User: How does a small helical binder grip a site made largely of strands and loops, where greasy side chains sit among charges and exposed backbone? The target is a cupin type-2 domain-containing protein from Flavihumibacter.

Target sequence: MLHLNDIPAKEFLPGLFGKMLHGESSTLGVWEIRKGAVIPEHSHVNEQITYITEGELQMTIGGKTTVFGPGNVQVIPPNVPHSGLALTDCRVIDSWTPVREAYR

Starting minibinder, 85 residues: GRVSESDKERLRRLLDELERDQSQDNVPFVAMLIVVIKALLAGEETEEVRRSVEFLKRWTPEERAEFLRKHPKLGRQYEELVKIL

Model: It has to cover nonpolar surface without stranding polar groups away from water. Here, binder helix 2 lies against target L13, P14, P40 and H42, while helix 3 meets E11, L13, P14, G36 and V38. All the structures and outcomes we discuss come from computational prediction, so real binding may differ. Each mutant is built on the running best and compared with it.

User: In helix 2, binder P28 rests against target H42. What does P28I do?

Model: This substitution is predicted to boost binding, and it becomes the running best. I28 keeps H42 and reaches target L13 and Y103, probably covering more nonpolar surface. Binder Q24 also settles against target V45 and hydrogen bonds to its backbone.

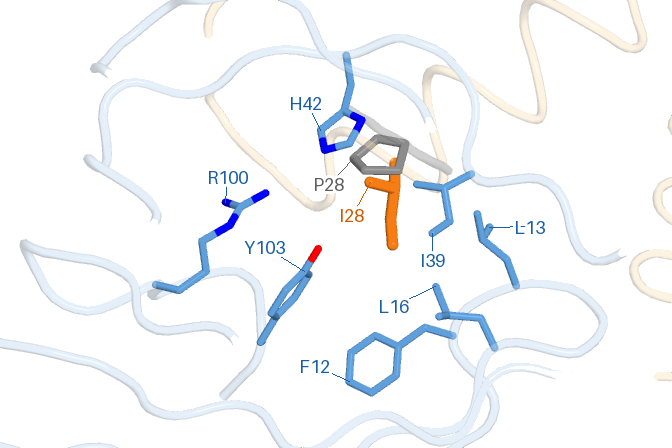
P28I near target L13, H42 and Y103, with the old side chain gray, the new one orange and target residues blue. Here and below, any dashes link polar atoms that lie close in one sampled model; the text goes by what most predictions agree on, which may be fewer bonds.

User: What about D25A, A31S, E48L and F55M together? D25 now has no lasting contact, A31 touches target P40, E48 touches V38, and F55 covers E11, L13 and P14.

Model: They are expected to hurt badly. The binder repositions, and M55 lies on target P14, A37 and V38. S31 and L48 keep their partners and A25 grazes A102, but binder Q24 and V27 lose their holds. Removing the aromatic ring may contribute, though no substitution is isolated.

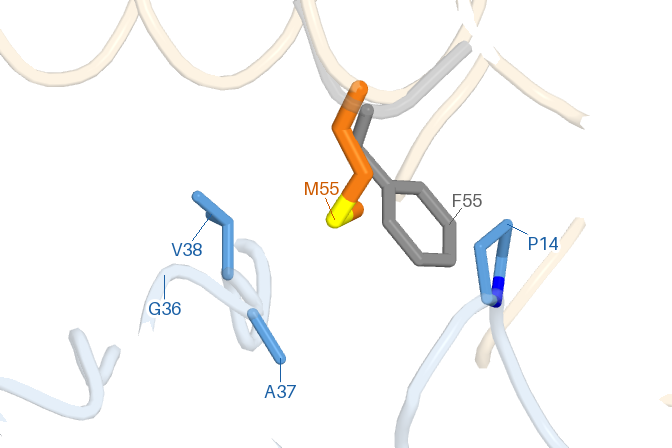
F55M near target P14, A37 and V38, with the old binder overlaid on the new pose.

User: Binder Q24 and R51 hydrogen bond to the target backbone at V45 and G36, respectively. How does Q24P with R51E fare?

Model: The pair is predicted to diminish binding. P24 makes no persistent contact, and E51 only brushes target P14. Neither new side chain can donate a hydrogen bond, which may explain the result, but their shares cannot be separated.

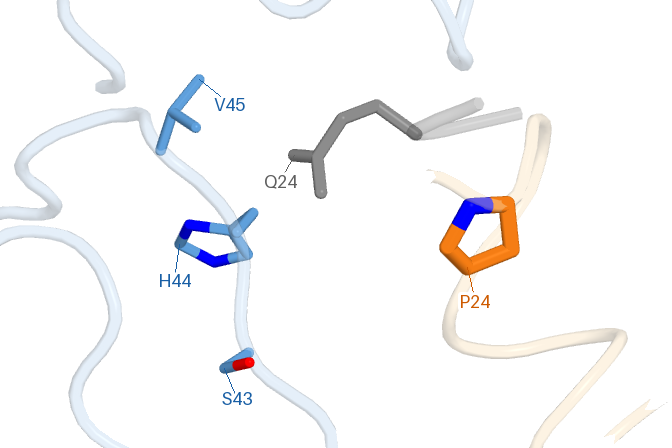
Q24P beside target S43, H44 and V45.

User: Consider Q24A, D25E, V27A and R58V. Q24 holds target V45, D25 is free, V27 leans on H42, and R58 forms a salt bridge with E11.

Model: This mutant is expected to hurt a great deal. A24 makes a backbone hydrogen bond to target R100, E25 skims A102, A27 skims S43 and R100, and V58 loses E11. Giving up both packing and a charge pair probably outweighs the new bond.

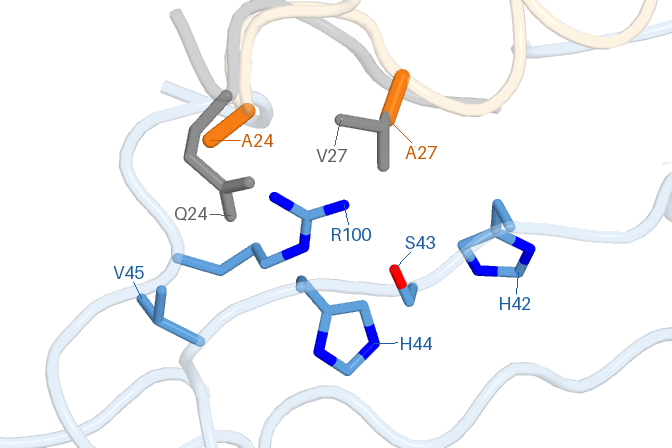
Q24A and V27A near target H42, V45 and R100.

User: Binder A31 sits against target P40. What happens with A31N alone?

Model: It is predicted to diminish binding sharply. N31 hydrogen bonds to the backbone of target E41, but the P40 contact goes, as does binder Q24's hold on V45. A larger, polar side chain seems to fit poorly where a methyl group meets the proline ring.

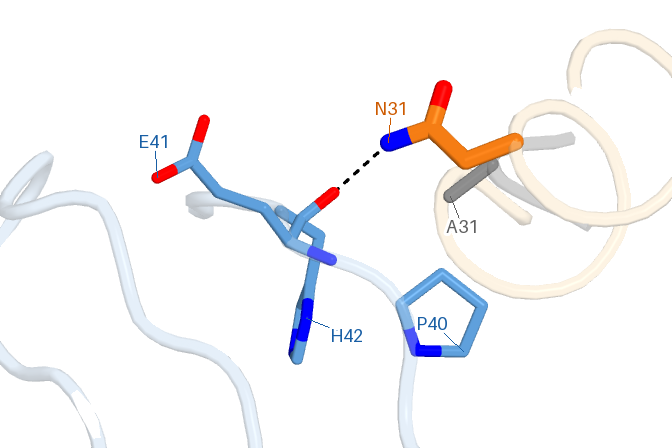
A31N beside target P40, E41 and H42.

User: And I28V, given that I28 touches target L13, H42 and Y103?

Model: Little change is expected, so I28 stays. V28 reaches the same residues, suggesting that the extra carbon is dispensable. Binder D25 and N26 gain contact with target A102, and D25 a backbone bond to R100, perhaps offsetting binder Q24 leaving V45 and M32 leaving L13.

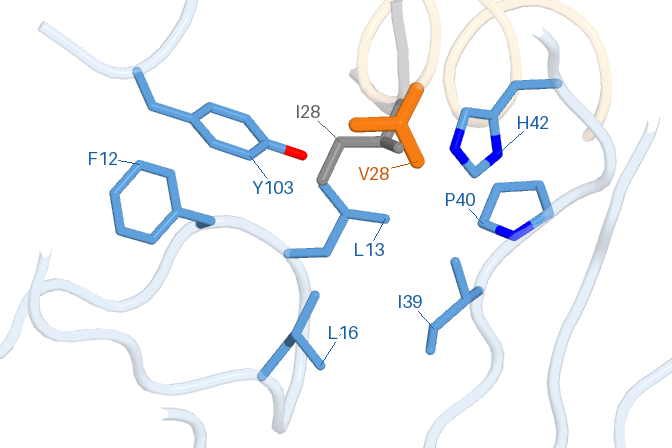
I28V among target L13, H42 and Y103.

User: In helix 3, E48 lies against target V38. What does E48R do?

Model: The charge reversal is expected to hurt. R48 still touches V38, so the contacts do not explain it. A positive charge near binder R51 might be unfavorable, but that is conjecture.

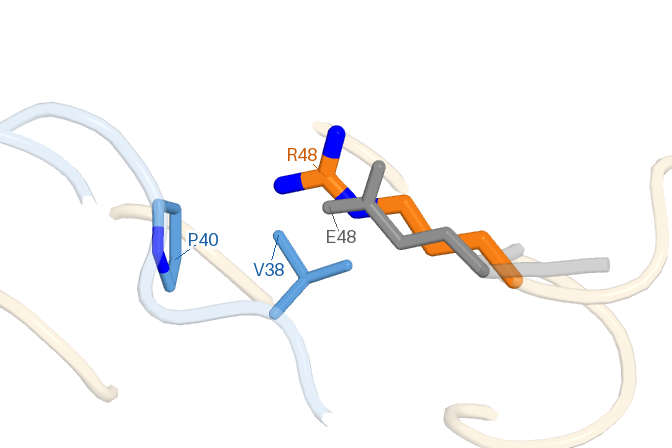
E48R beside target V38 and P40.

User: Take Q24N, D25E, V27G and F55V. Q24 binds the target's V45 backbone, D25 is unengaged, V27 meets H42, and F55 spans E11, L13 and P14.

Model: Together they are predicted to diminish binding greatly. The binder sits differently, with V55 retaining only target P14, while N24, E25 and G27 merely brush the helix around A102. Binder R51 also loses its bond to G36. Shrinking several contacting side chains at once probably leaves too little to fix the orientation.

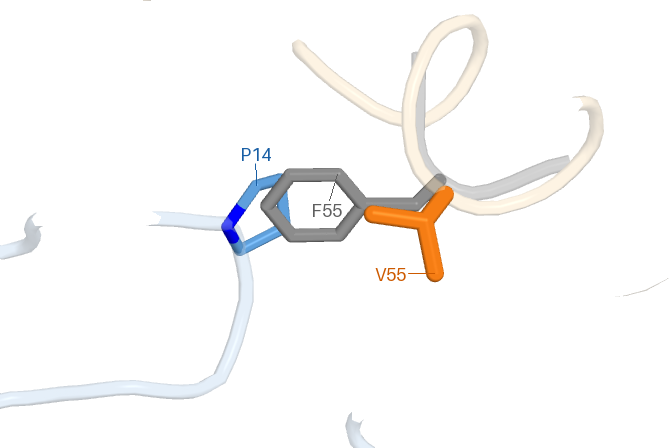
F55V beside target P14, with the old binder superimposed on the new pose.

User: What if E48, against target V38, becomes aromatic through E48F?

Model: Predicted binding is about the same, and the substitution is not kept. F48 touches both V38 and P40. Binder V27 gains target H44, while R51 trades its G36 hydrogen bond for contact with P14, so gains and losses may cancel.

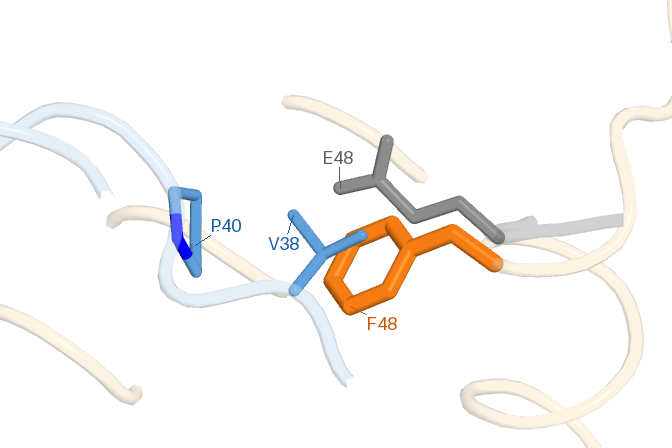
E48F next to target V38 and P40.

User: And E48D, which shortens that same neighbor of target V38?

Model: No real difference is expected, so E48 remains. D48 still meets V38, and binder V27 picks up target H44. This contact apparently accepts quite different sizes.

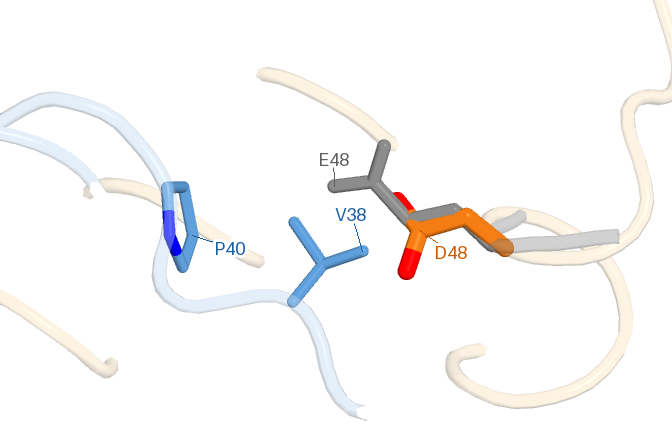
E48D with target V38 and P40.

User: How about V30R with E48Q? V30 has no regular target partner, and E48 touches V38.

Model: The pair is expected to help, and both enter the running best. Q48 keeps target V38, and R30 stays off the target. Binder V27 gains H44 and binder H71 gains A102, although I28 loses Y103. Arginine may suit an exposed helical position better than valine, but neither substitution can take the credit alone.

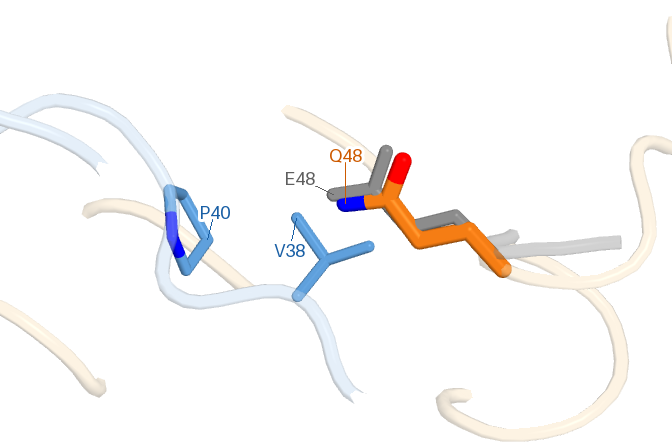
E48Q alongside target V38 and P40.

User: R51 now only grazes target P14, K35, G36 and A37, while binder K70 hydrogen bonds to the backbone of R104. What do R51T and K70Y do?

Model: This mutant is predicted to diminish binding. T51 rests on target P14, but Y70 finds no stable partner. Losing the R104 bond is a plausible cause, although the pair leaves that uncertain.

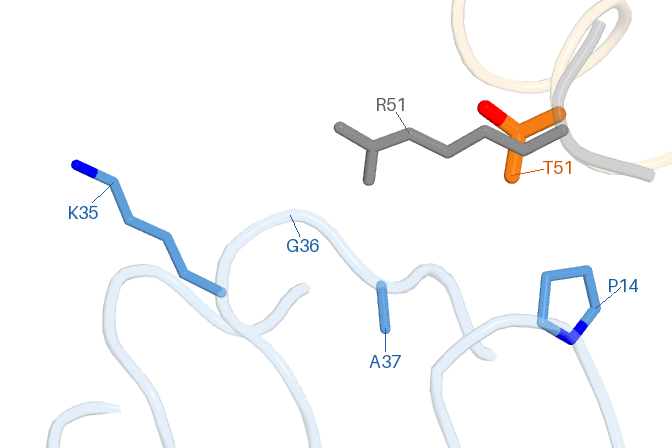
R51T near target P14, K35, G36 and A37.

User: What of I28L, A31L, R51Y and R58H? I28 touches target L13 and H42, A31 touches P40, R51 skims the G36 region, and R58 pairs with E11.

Model: They are expected to hurt severely. The prediction cannot place the binder reliably, so no new contacts can be described. Crowding at position 31 would agree with A31N, but any of the substitutions could contribute.

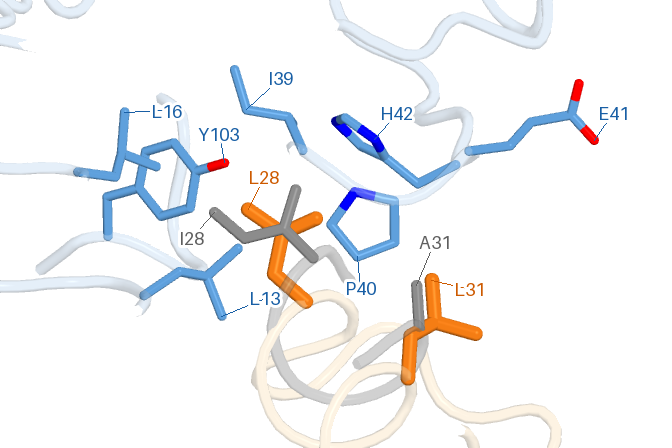
I28L and A31L near target L13, P40 and H42.

User: Binder F29 lightly touches target F12 and L13. What comes of F29Y?

Model: The added hydroxyl is predicted to diminish binding. Y29 makes the same faint contacts, which offer no explanation. A polar group may simply be awkward beside these nonpolar residues.

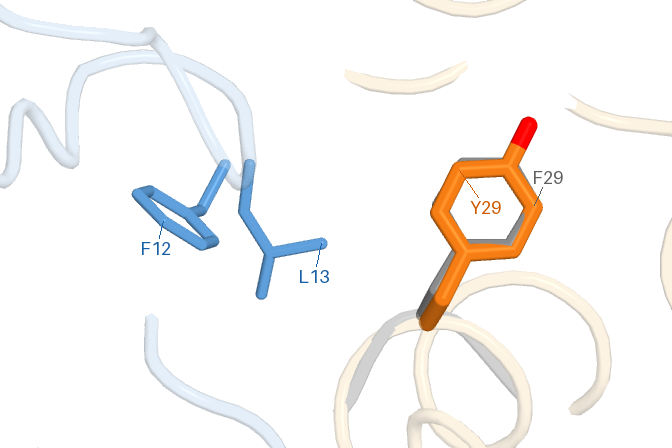
F29Y beside target F12 and L13.

User: Suppose we combine Q24Y, D25F, A31N and F55W. Q24 holds target H44 and V45, D25 grazes A102, A31 meets P40, and F55 covers E11, L13 and P14.

Model: That combination is expected to hurt heavily. W55 keeps its partners, adds target F12 and hydrogen bonds to E11. However, Y24 disengages, F25 only grazes A102, N31 again bonds to the E41 backbone, and binder V27 and H71 lose their contacts. A31N is already damaging alone, so tryptophan cannot be judged here.

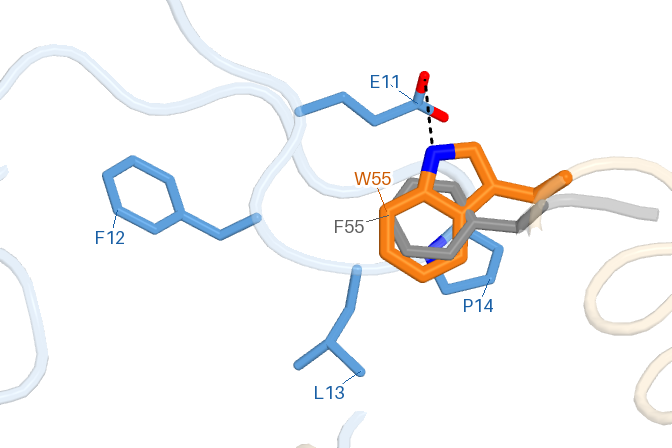
F55W against target E11, F12, L13 and P14.

User: How do N26D, I28P, K38R and Q77N fare? N26 brushes target A102 and Y103, I28 touches L13 and H42, and binder K38 and Q77 have no lasting contacts.

Model: This mutant is predicted to boost binding and becomes the running best. D26 lightly touches target F12, A102 and Y103, the restored P28 retains only H42, and binder R38 and N77 stay off the target. Binder Q24 and V27 lose H44, so contacts do not explain the gain. Aspartate followed closely by proline may stabilize the start of helix 2, which could be why proline works here although isoleucine was favored earlier.

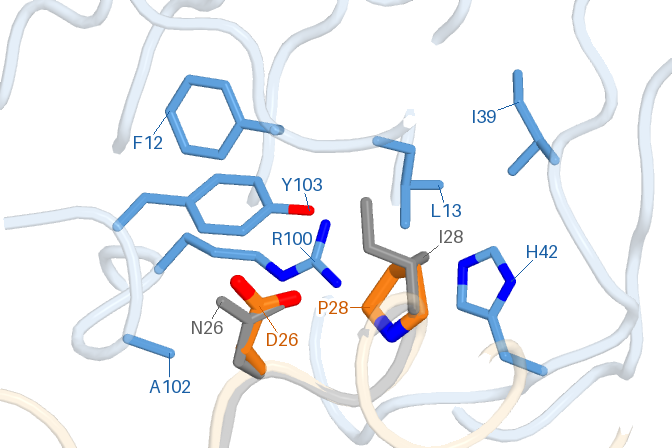
I28P and N26D near target F12, H42, A102 and Y103.

User: Consider Q24E, P28F, R51L and K70R. P28 touches target H42, while Q24, R51 and K70 bond to the backbone at V45, G36 and R104, respectively.

Model: These are predicted to diminish binding substantially. F28 reaches widely, to target F12, L13, L16, W31, I39, H42 and Y103. E24 and R70 preserve their backbone bonds, while L51 just skims P14. The ring may be too bulky for this hollow, though it is not isolated; more contact evidently does not guarantee a better prediction.

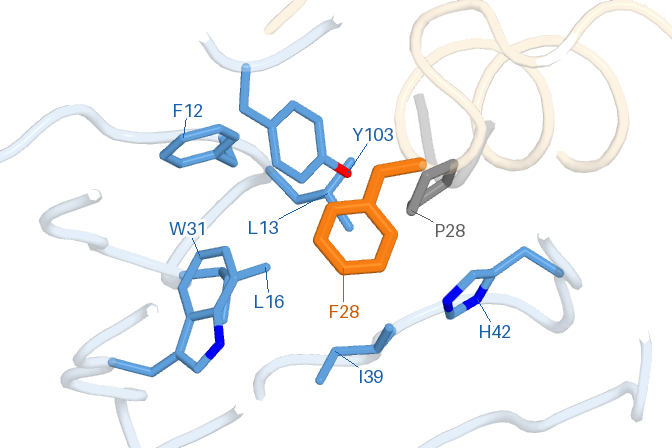
P28F among target F12, L13, W31, H42 and Y103.

User: What about D26S, S52R, F55L and R58Q? D26 brushes target F12, A102 and Y103, S52 brushes P14, F55 covers E11, L13 and P14, and R58 pairs with E11.

Model: The set is expected to hurt badly, and no dependable binding arrangement emerges. Removing the aromatic ring and the salt bridge together may undo helix 3's grip, and R52 might crowd target P14, but the cause remains unresolved.

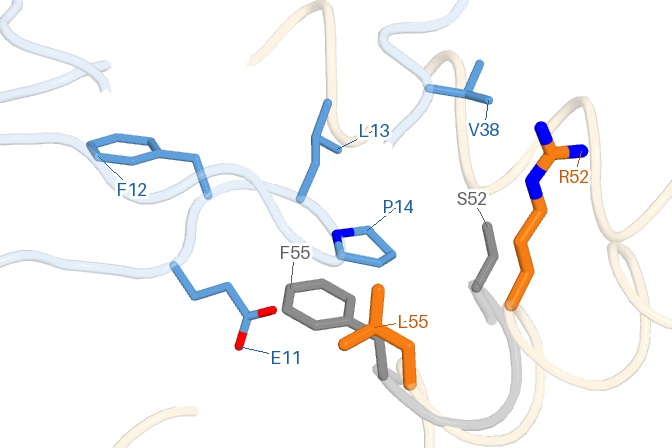
F55L and S52R near target E11, L13 and P14, with the mutant overlaid on the earlier design's pose.

User: R51 again lies against target G36 and bonds to its backbone. What does R51T do by itself?

Model: Binding is predicted to stay about level, so R51 is retained. T51 touches target P14 instead, suggesting that the G36 bond is replaceable. This points toward K70Y as the trouble in the earlier pair, although the background differs.

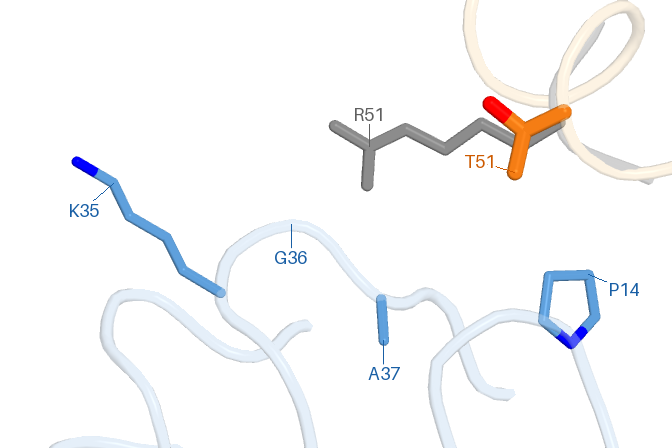
R51T beside target P14, K35, G36 and A37.

User: Which design comes out best overall?

Model: The one carrying N26D, V30R, K38R, E48Q and Q77N, with proline back at position 28. It is predicted to bind far better than the start, with a confidently modelled interface.

Final sequence: GRVSESDKERLRRLLDELERDQSQDDVPFRAMLIVVIRALLAGEETEQVRRSVEFLKRWTPEERAEFLRKHPKLGRNYEELVKIL

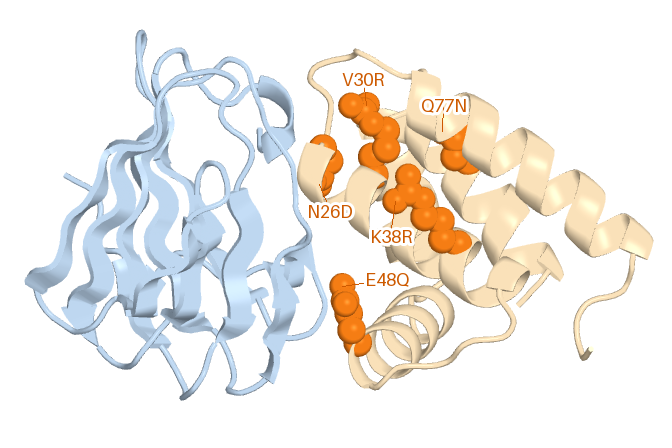
The whole final complex, with the target pale blue, the binder pale orange and side chains that differ from the start as orange spheres.

User: So what does this target want from a binder?

Model: The predictions favor compact, nonpolar side chains along binder helix 2: V27 and P28 against target H42, A31 against P40, and M32 against L13 and P14. Isoleucine and valine also serve at position 28. On helix 3, they favor F55 over target E11, L13 and P14, with positive R58 pairing with E11, although both are changed only alongside other substitutions.

Around that center, the favored design has binder Q24 and K70 hydrogen bonding to the target backbone at V45 and R104, and H71 against A102. Position 48, against target V38, accepts glutamine, either acid or phenylalanine, and position 51 accepts arginine or threonine. D26 and the noncontacting R30, R38 and N77 are favored only as parts of combinations.

The clearest substitutions to avoid are A31N, E48R and F29Y. More tentatively, the predictions disfavor a bulky ring at position 28, a smaller side chain at 55, losing lysine's bond at 70, and stripping several interface contacts at once.